The target is a DUF1637 domain-containing protein from Bacteria, and the binder is an antibody Fv, made of VH and VL, with each chain numbered straight through.

Target sequence: MVGEVKNAAGLVFAKDKFNVVKKAGVKGDLITKHNHAEAYIIFTVVKGAVRVFLNDEEIHDLIPGDILYFDGDNYINVEFLEDGEFFVTLIDK

Starting binder: VH: DVHLQESGPGLVKPSQSLSLTCYVTGYIFTISQSLTWIRQFPGNKLEWMGYILRSGRTAYNPSLKNRISITRDTSKNQFFLKLNSVTAEDTASYYCAAKGEWEITGLEYWGQGTTLTVSS VL: QIVLTQSPAIMSASPGEKVTLTCSASSTVSTANLYWYQQKPGSSPKLWIYSSSKLLSGVPARFSGSGSGTSYSLTISSLEAEDGASYFCHQEYKNSNTFGGGTKLEIK

Computed backbone of the complex, before any changes:
Amino acid sequence: MVGEVKNAAGLVFAKDKFNVVKKAGVKGDLITKHNHAEAYIIFTVVKGAVRVFLNDEEIHDLIPGDILYFDGDNYINVEFLEDGEFFVTLIDK
Amino acid sequence: DVHLQESGPGLVKPSQSLSLTCYVTGYIFTISQSLTWIRQFPGNKLEWMGYILRSGRTAYNPSLKNRISITRDTSKNQFFLKLNSVTAEDTASYYCAAKGEWEITGLEYWGQGTTLTVSS
Amino acid sequence: QIVLTQSPAIMSASPGEKVTLTCSASSTVSTANLYWYQQKPGSSPKLWIYSSSKLLSGVPARFSGSGSGTSYSLTISSLEAEDGASYFCHQEYKNSNTFGGGTKLEIK
Repeated sequence: MVGEVKNAAGLVFAKDKFNVVKKAGVKGDLITKHNHAEAYIIFTVVKGAVRVFLNDEEIHDLIPGDILYFDGDNYINVEFLEDGEFFVTLIDK
Repeated sequence: DVHLQESGPGLVKPSQSLSLTCYVTGYIFTISQSLTWIRQFPGNKLEWMGYILRSGRTAYNPSLKNRISITRDTSKNQFFLKLNSVTAEDTASYYCAAKGEWEITGLEYWGQGTTLTVSS
Repeated sequence: QIVLTQSPAIMSASPGEKVTLTCSASSTVSTANLYWYQQKPGSSPKLWIYSSSKLLSGVPARFSGSGSGTSYSLTISSLEAEDGASYFCHQEYKNSNTFGGGTKLEIK
């Protein structure tokens, strides 16, 4: 088969040029500040609402259908404003 | 389960090159994750030597950059360290290590280390 | 190169005591990329604290990390005999990747 369908949280696809990770959480959950050096990041919300902090000061409140791009050398942390799910796609530079 | 294991010759003569292999199982590197080489000298001081990313891009400790090469076998999840022109000061335990999952960007996984002695 | 200086190099303390280990950086480092490792004789270093203050799974709650900028610390609220080890701080910020010289914690 040429297509793969996956829906479990964690590392969904680990291909040579891109990775896809699914994150799920409950209201109040935090993802600790970190970066993804050497990658471009696409952050796609599919359930709930999250607050994304980029380099501490840039704040984006995202809901389903919102997509956020940033260079992975920058630092991100996340707060779940609602029970939610999102995908993070890492693209090789 | 993630497992890293170093392998090397144990003893190298001065002015020669040391070559080490890191065997990795159970660890899938993301684009941002690297295989890192660290050494620990007699007296316990740790020194970061360098890393190699999934892409093959490398970064090296500036103090070693003229002597060090880190490479990988893309088909076997194996990683290699070469250090040229060794002296007795390169006697150390050599470790390979890898970062944790996602936001755990510290070196969560370590091999058991292999001791390398540089002696006449 | 950012130099990490750990003080003291050797510390002795008794079970039940509060112990604080310090890590000073020669210039500002990221709290996100400041780590602590525990190492016992004959074993590899173990990641203990990441993001300057977050405990790795399985690390006892008596451990904590704090700090920002150039000053970081690891605290053990009530020392236990099993805590005797060497502790190293480590940073990865911009183009610098360095370890501190370590603190050896000896149990009296």

Every structure here, and every change in binding, is computed; nothing was measured.

### Candidate 1: VL Ser51

For binding to the target, histidine in place of VL Ser51 is predicted to be very harmful, so the parent stays. Ser51 sits in CDR-L2, where it only grazes the target's Thr32 and Lys33. With histidine there, the model no longer settles on a placement against the target. A likely reason is size: serine is small, and a bulky ring may not fit so close to the target.

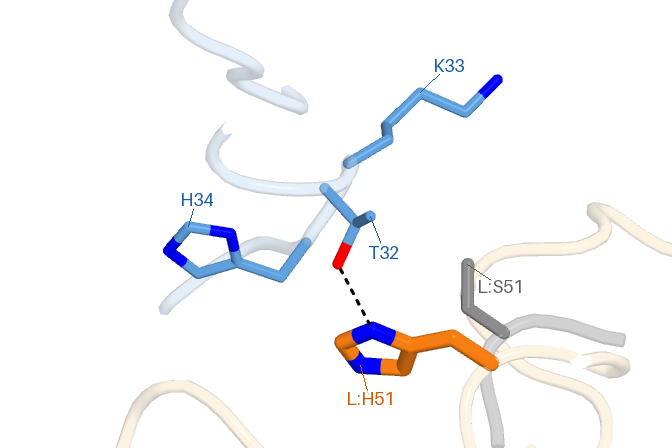
VL Ser51 to histidine, with the old side chain in gray, the new one in orange and the target's Thr32, Lys33 and His34 in blue. Dashes in these pictures mark polar contacts in a single prediction; a bond that most other predictions lack is treated as absent in the text.

### Candidate 2: VH Ile31 and Glu103, VL Ala32 and Lys54

This candidate carries four mutations: glutamate in place of VH Ile31, tyrosine in place of VH Glu103, glutamate in place of VL Ala32 and glutamine in place of VL Lys54. With all four in place, predicted binding falls, and the parent is kept.

In the parent, Ile31 in CDR-H1 lies against the target's Lys17, Phe18, Asn19, Ile91 and Asp92, and its backbone hydrogen-bonds to Asn19. Glu31 touches His36 and Leu90 instead. On VL, Glu32 gains a salt bridge with the target's Lys33, but VH Arg54 and Arg57 lose theirs with Asp16 and Asp92. My inference is that the new salt bridge doesn't repay those losses, though the four mutations can't be separated.

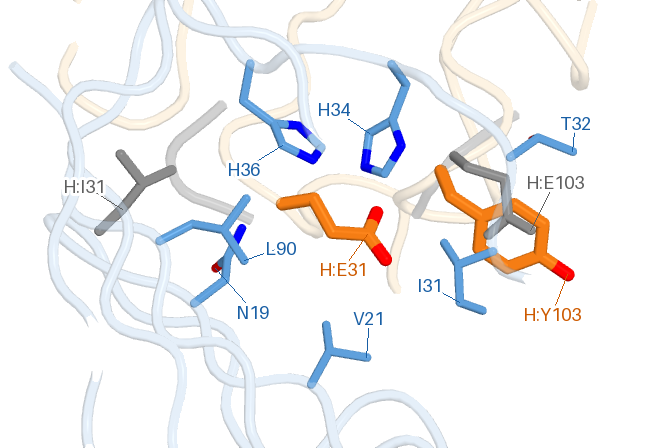
VH Ile31 to glutamate and Glu103 to tyrosine, the old binder laid onto the new pose, with the target's Asn19, Val21, Ile31, Thr32, His34, His36 and Leu90.

### Candidate 3: VH Ile28

Entry: valine in place of VH Ile28, binder against the target, predicted to be about level with the parent. The parent is not replaced. Ile28, in CDR-H1, packs against the target's Leu11, and valine does the same. Both side chains are greasy and branched, which probably explains why the swap costs so little.

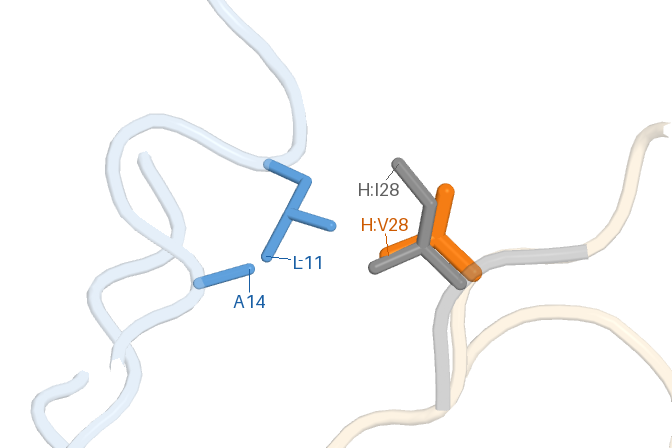
VH Ile28 to valine, beside the target's Leu11 and Ala14.

### Candidate 4: VH Arg54

As a result of histidine in place of VH Arg54, predicted affinity decreases sharply, and the parent stands. Arg54 is in CDR-H2. Its side chain hydrogen-bonds to the backbone of the target's Ala14 and Lys15 and forms a salt bridge with Asp16. With histidine, no dependable placement emerges. Histidine is shorter and carries a weaker positive charge, so it is probably a poor stand-in beside an aspartate.

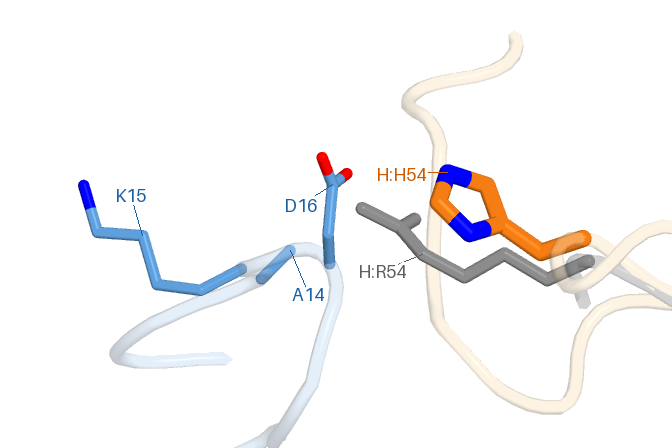
VH Arg54 to histidine, the variant laid onto the earlier design's pose, with the target's Ala14, Lys15 and Asp16.

### Candidate 5: VL Ala32

As a variant of the parent, tyrosine in place of VL Ala32 is predicted to be a much weaker binder of the target. The parent carries on. Ala32, in CDR-L1, nestles against the target's Lys33 and Tyr75. Tyrosine might look attractive next to another aromatic ring, yet the modelled complex loses its definition. The simplest inference is that there is too little room for so large a side chain.

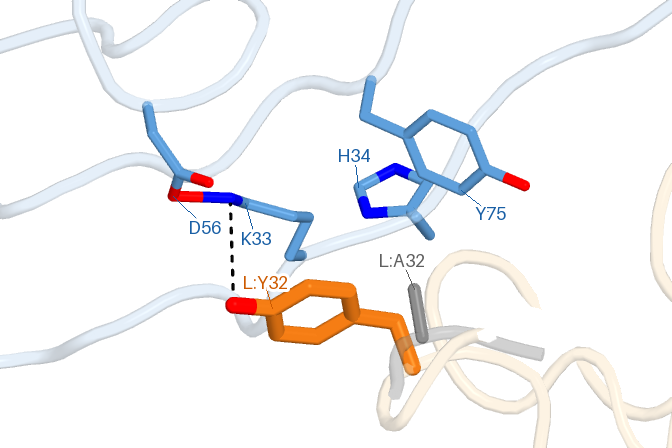
VL Ala32 to tyrosine, with the target's Lys33, His34, Asp56 and Tyr75.

### Candidate 6: VH Ile31

For binding to the target, aspartate in place of VH Ile31 is predicted to be very harmful, and the parent is unchanged. Here position 31 is tested alone. Isoleucine's contacts include the target's Phe18 and Ile91, both greasy, and also Asp92, which is negatively charged. Aspartate brings a second negative charge and no greasy surface, a plausible reason why the model finds no reliable way to dock it.

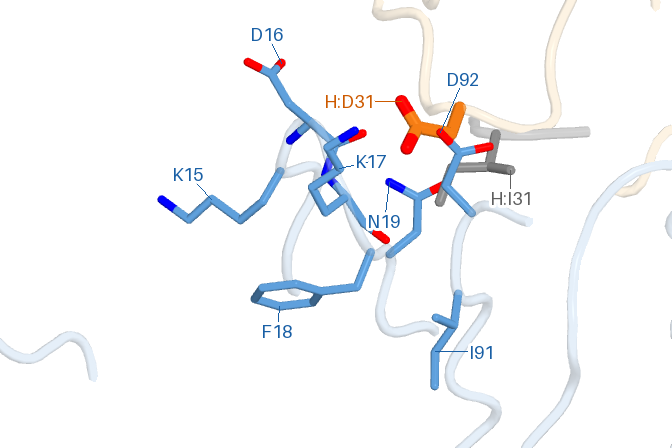
VH Ile31 to aspartate, the variant laid onto the earlier design's pose, with the target's Lys15, Asp16, Lys17, Phe18, Asn19, Ile91 and Asp92.

### Candidate 7: VH Thr30, Ser32 and Leu53, VL Tyr50

The mutations are aspartate in place of VH Thr30, arginine in place of VH Ser32, alanine in place of VH Leu53 and glutamine in place of VL Tyr50. With them in place, predicted binding falls steeply; the parent remains.

In the parent, the Ser32 side chain hydrogen-bonds to the backbone of the target's His36 and Ala37, Leu53 packs on Glu38, and VL Tyr50 packs on Thr32. Thr30 makes only slight contact with Leu11 and Asn19. The candidate has no trustworthy pose. Several side chains change size or polarity at once, so the blame can't be assigned.

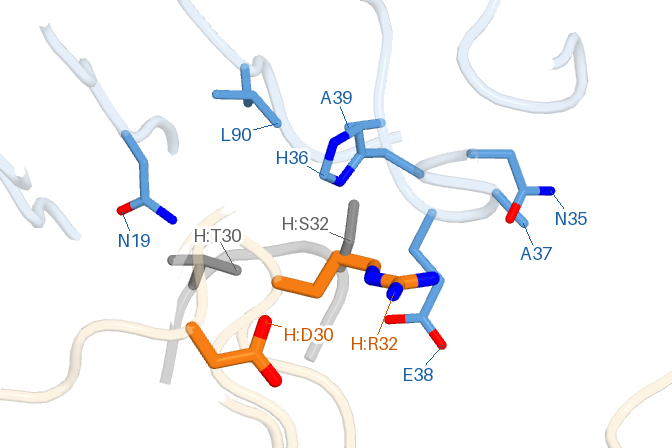
VH Ser32 to arginine and Thr30 to aspartate, with the target's Asn19, Asn35, His36, Ala37, Glu38, Ala39 and Leu90.

### Candidate 8: VL Asn33

Entry: aspartate in place of VL Asn33, binder against the target, predicted to be an improvement on the parent. It becomes the new parent. Asn33, in CDR-L1, hydrogen-bonds to the target's Tyr75. Asp33 keeps that bond and also packs against the tyrosine. The two side chains are nearly the same size, so the swap adds a negative charge without adding bulk. The closer contact with Tyr75 may account for the gain.

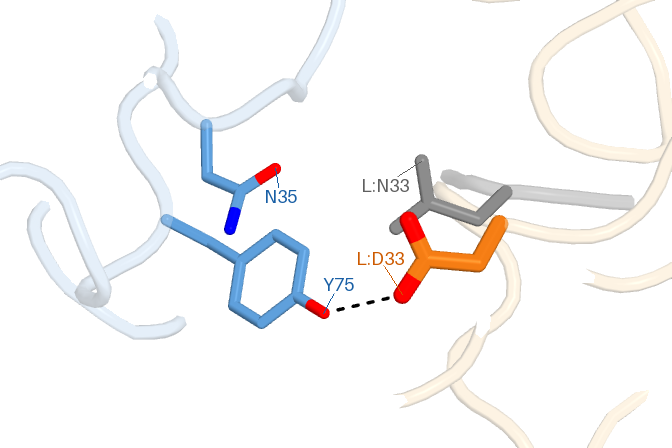
VL Asn33 to aspartate, with the target's Asn35 and Tyr75.

### Candidate 9: VL Lys54

As a result of asparagine in place of VL Lys54, predicted affinity decreases, and the parent, now with Asp33, is retained. Lys54, in CDR-L2, packs on the target's Thr32. Asparagine is shorter and hardly reaches it. That lost packing is the likely cost.

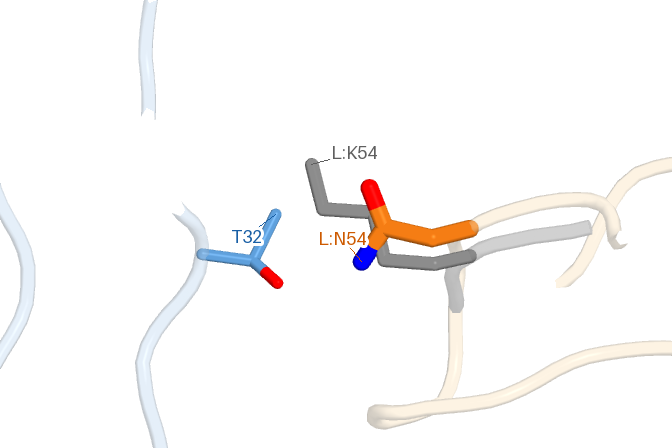
VL Lys54 to asparagine, with the target's Thr32.

### Candidate 10: VL Ser51

As a variant of the parent, arginine in place of VL Ser51 is predicted to be a much weaker binder of the target, so the parent holds its place. We have seen this position before, with histidine. Arginine is also far larger than serine, and again no clear pose results. Size remains the reason that fits both; arginine's positive charge near the target's Lys33 may add to the trouble.

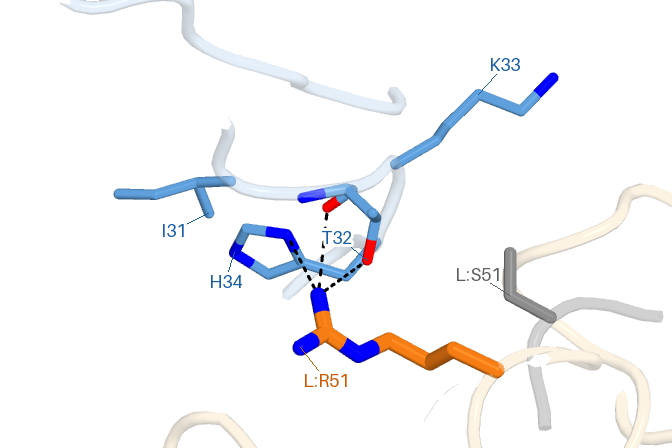
VL Ser51 to arginine, with the target's Ile31, Thr32, Lys33 and His34.

### Candidate 11: VH Thr30 and Thr105, VL Ala32 and Tyr50

Isoleucine goes in place of both VH Thr30 and VH Thr105, leucine in place of VL Ala32 and phenylalanine in place of VL Tyr50. For binding to the target, this set is predicted to be very harmful, and the parent is kept.

The two threonines touch the target only lightly, Thr30 at Leu11 and Asn19, Thr105 at His34 and Asn35. VL Ala32 and Tyr50 have firmer packing, on Lys33 with Tyr75 and on Thr32. The model can't place the candidate with any assurance. All four changes make the surface greasier, which may suit these partly polar surroundings badly, but no single mutation can be singled out.

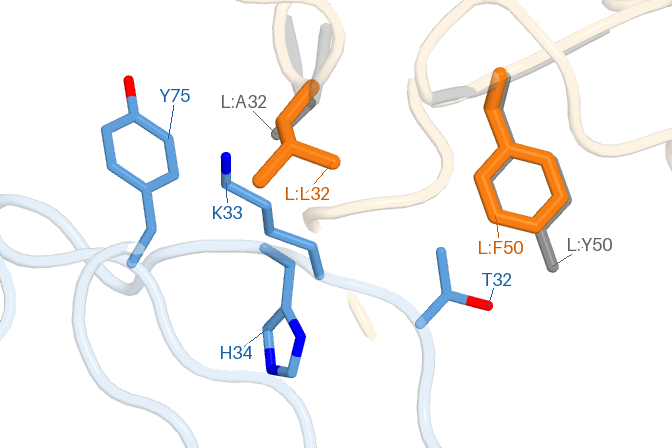
VL Ala32 to leucine and Tyr50 to phenylalanine, the variant laid onto the earlier design's pose, with the target's Thr32, Lys33, His34 and Tyr75.

### Candidate 12: VH Ile31, Arg54, Arg57 and Lys99

The mutations are valine in place of VH Ile31, histidine in place of Arg54, lysine in place of Arg57 and arginine in place of Lys99. With these in place, predicted binding falls a long way. The parent stays.

Arg57, in CDR-H2, forms salt bridges with the target's Glu38 and Asp92, while Lys99 has no steady contact. The candidate's pose is unreliable. Histidine at position 54 was just as damaging on its own, so it may well be enough to explain this result; the other three remain unresolved.

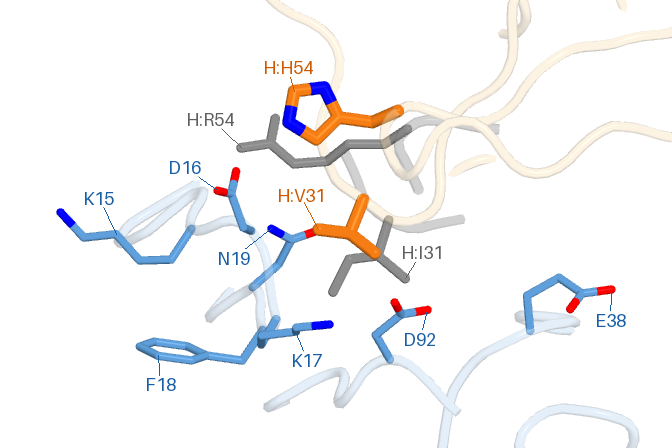
VH Ile31 to valine and Arg54 to histidine, the variant laid onto the earlier design's pose, with the target's Lys15, Asp16, Lys17, Phe18, Asn19, Glu38 and Asp92.

### Candidate 13: VH Thr30, Arg57 and Glu103, VL Ala32

Asparagine replaces both VH Thr30 and VH Arg57, histidine replaces VH Glu103, and aspartate replaces VL Ala32. Entry: this foursome, binder against the target, predicted to be a severe regression from the parent, which is not replaced.

Glu103, in CDR-H3, packs on the target's Ile31, Thr32 and His34. Arg57 has its two salt bridges. The variant shows no well-defined interface. Asparagine has no charge to offer Glu38 and Asp92, a probable part of the loss, but the group hides each share.

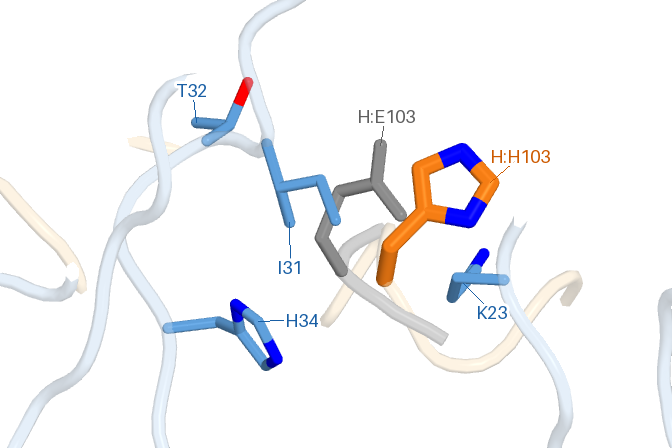
VH Glu103 to histidine, the variant laid onto the earlier design's pose, with the target's Lys23, Ile31, Thr32 and His34.

### Candidate 14: VL Ser30

As a result of asparagine in place of VL Ser30, predicted affinity increases, and this candidate becomes the parent. Ser30, in CDR-L1, packs on the target's Tyr75, and asparagine still does. Next door, VL Thr31 gains a hydrogen bond to the target's Lys33. Asparagine is a little larger and still polar, so it may help the loop settle against this polar patch.

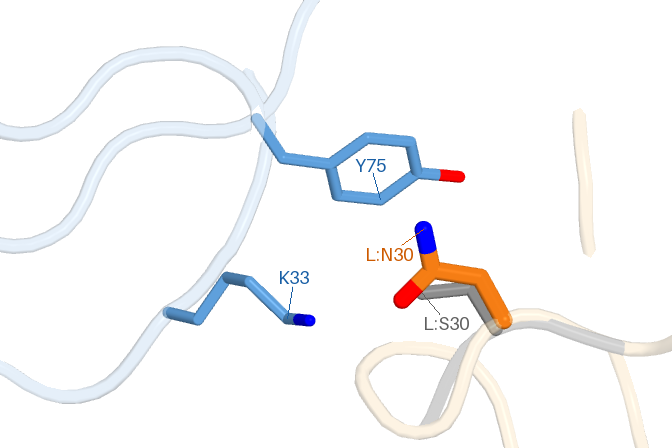
VL Ser30 to asparagine, with the target's Lys33 and Tyr75.

### Candidate 15: VH Ile28 and Arg54, VL Ala32 and Glu92

The mutations are valine in place of VH Ile28, glycine in place of VH Arg54, glycine in place of VL Ala32 and aspartate in place of VL Glu92. As a variant of the parent, this candidate is predicted to be a much weaker binder of the target. The parent survives.

Valine at 28 was neutral by itself earlier, and Glu92 has no steady contact. Glycine at 54 removes the whole side chain that reached Ala14, Lys15 and Asp16, so it is the leading suspect, though not an isolated one. The pose is again uncertain.

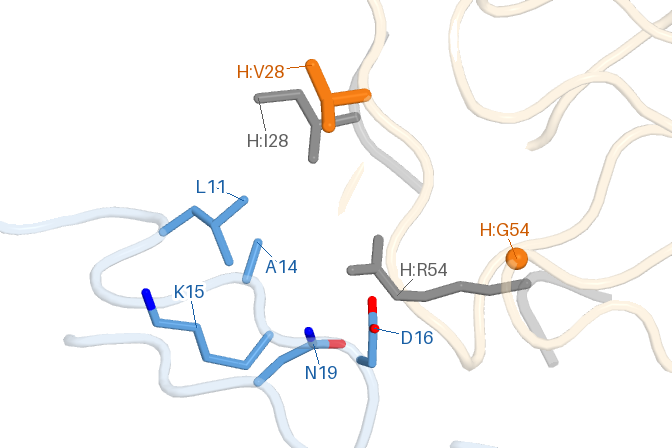
VH Arg54 to glycine and Ile28 to valine, the variant laid onto the earlier design's pose, with the target's Leu11, Ala14, Lys15, Asp16 and Asn19.

### Candidate 16: VH Ser34, Lys99 and Thr105, VL Lys54

Arginine goes in place of both VH Ser34 and VH Lys99, glutamine in place of VH Thr105 and asparagine in place of VL Lys54. For binding to the target, the set is predicted to be beneficial, and it becomes the parent.

Arg34 forms a salt bridge with the target's Glu38, and the Gln105 side chain hydrogen-bonds to the backbone of Asn35. Arg99 just touches Glu38. There are costs: Arg57 gives up its salt bridge with Glu38, and Asn54 loses packing on Thr32, as it did when tested alone. The new polar contacts probably outweigh these, but the credit belongs to the group.

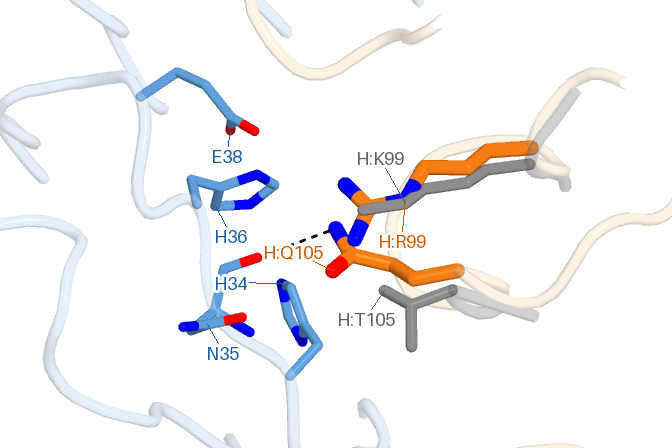
VH Thr105 to glutamine and Lys99 to arginine, with the target's His34, Asn35, His36 and Glu38.

### Candidate 17: VH Arg99

With valine in place of VH Arg99, predicted binding falls, and the parent is kept. Arg99 makes only faint contact with Glu38, and valine makes none that lasts. Around it, Arg34 loses its salt bridge with Glu38 and Gln105 its bond to Asn35, while Arg57 regains Glu38. Valine can't offer a positive charge near this glutamate, which may be why arginine is preferred.

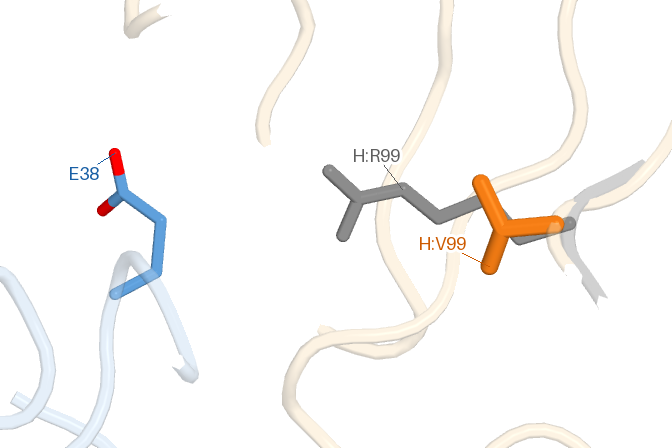
VH Arg99 to valine, with the target's Glu38.

### Candidate 18: VH Ile31 and Trp102, VL Asp33 and Tyr93

Phenylalanine replaces VH Ile31, VH Trp102 and VL Tyr93, and asparagine returns in place of VL Asp33. Entry: this set, binder against the target, predicted to be a large regression from the parent, which stays in place.

Phe31 actually touches more target residues than isoleucine did. Phe102 loses tryptophan's packing on His34 and Leu90, and Arg54 loses its bond to the backbone of Ala14. The smaller ring at 102 may contribute, but the contacts don't fully explain so large a drop.

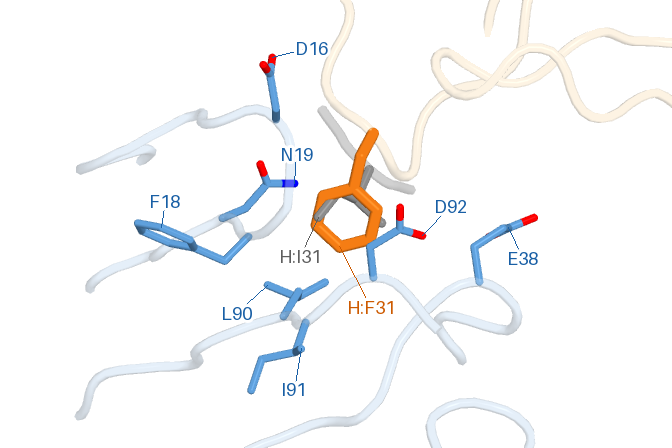
VH Ile31 to phenylalanine, with the target's Asp16, Phe18, Asn19, Glu38, Leu90, Ile91 and Asp92.

### The best design

The best design overall is candidate 16, which also carries Asp33 and Asn30 on VL. It is predicted to bind far better than the starting binder.

Final binder: VH: DVHLQESGPGLVKPSQSLSLTCYVTGYIFTISQRLTWIRQFPGNKLEWMGYILRSGRTAYNPSLKNRISITRDTSKNQFFLKLNSVTAEDTASYYCAARGEWEIQGLEYWGQGTTLTVSS VL: QIVLTQSPAIMSASPGEKVTLTCSASSTVNTADLYWYQQKPGSSPKLWIYSSSNLLSGVPARFSGSGSGTSYSLTISSLEAEDGASYFCHQEYKNSNTFGGGTKLEIK

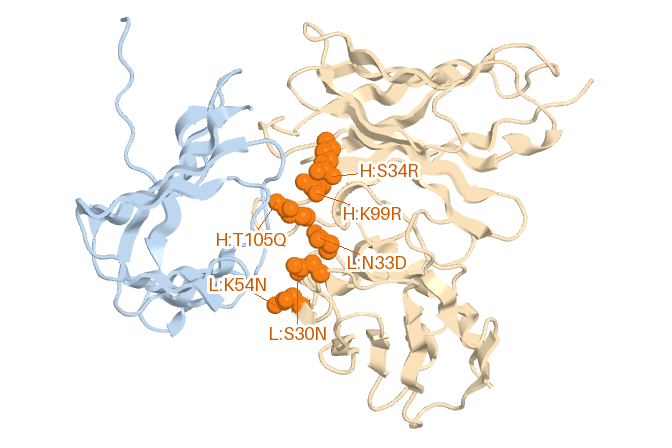
The whole final complex, target in pale blue and binder in pale orange, with the side chains that differ from the start as orange spheres.

### What this target wants from a binder

On VH, the predictions favor a greasy, uncharged side chain at position 31, against the target's Phe18 and Asn19. Aspartate fails there alone; glutamate, valine and phenylalanine appear only in losing groups. Position 28 accepts isoleucine or valine against Leu11. Position 54 wants arginine for Asp16 and the nearby backbone, and histidine is a poor substitute. Arginine at 57 answers the target's acidic residues, and tryptophan at 102 covers a broad patch from Val21 to Leu90; replacements for either were tried only in losing groups.

Near Glu38, positive charge looks useful. Arginine at 99 beats valine in the final setting, while Arg34 and Gln105 are promising but proven only as part of a group.

On VL, keep position 51 small, since histidine and arginine both fail. Alanine is the safest choice at 32: tyrosine fails alone, and every other replacement sits in a losing group. Aspartate at 33 and asparagine at 30 are each favored on their own, beside Tyr75 and Lys33. Position 54 is less settled: lysine beats asparagine in the direct comparison, yet the best design carries asparagine, so restoring lysine there is a natural next test.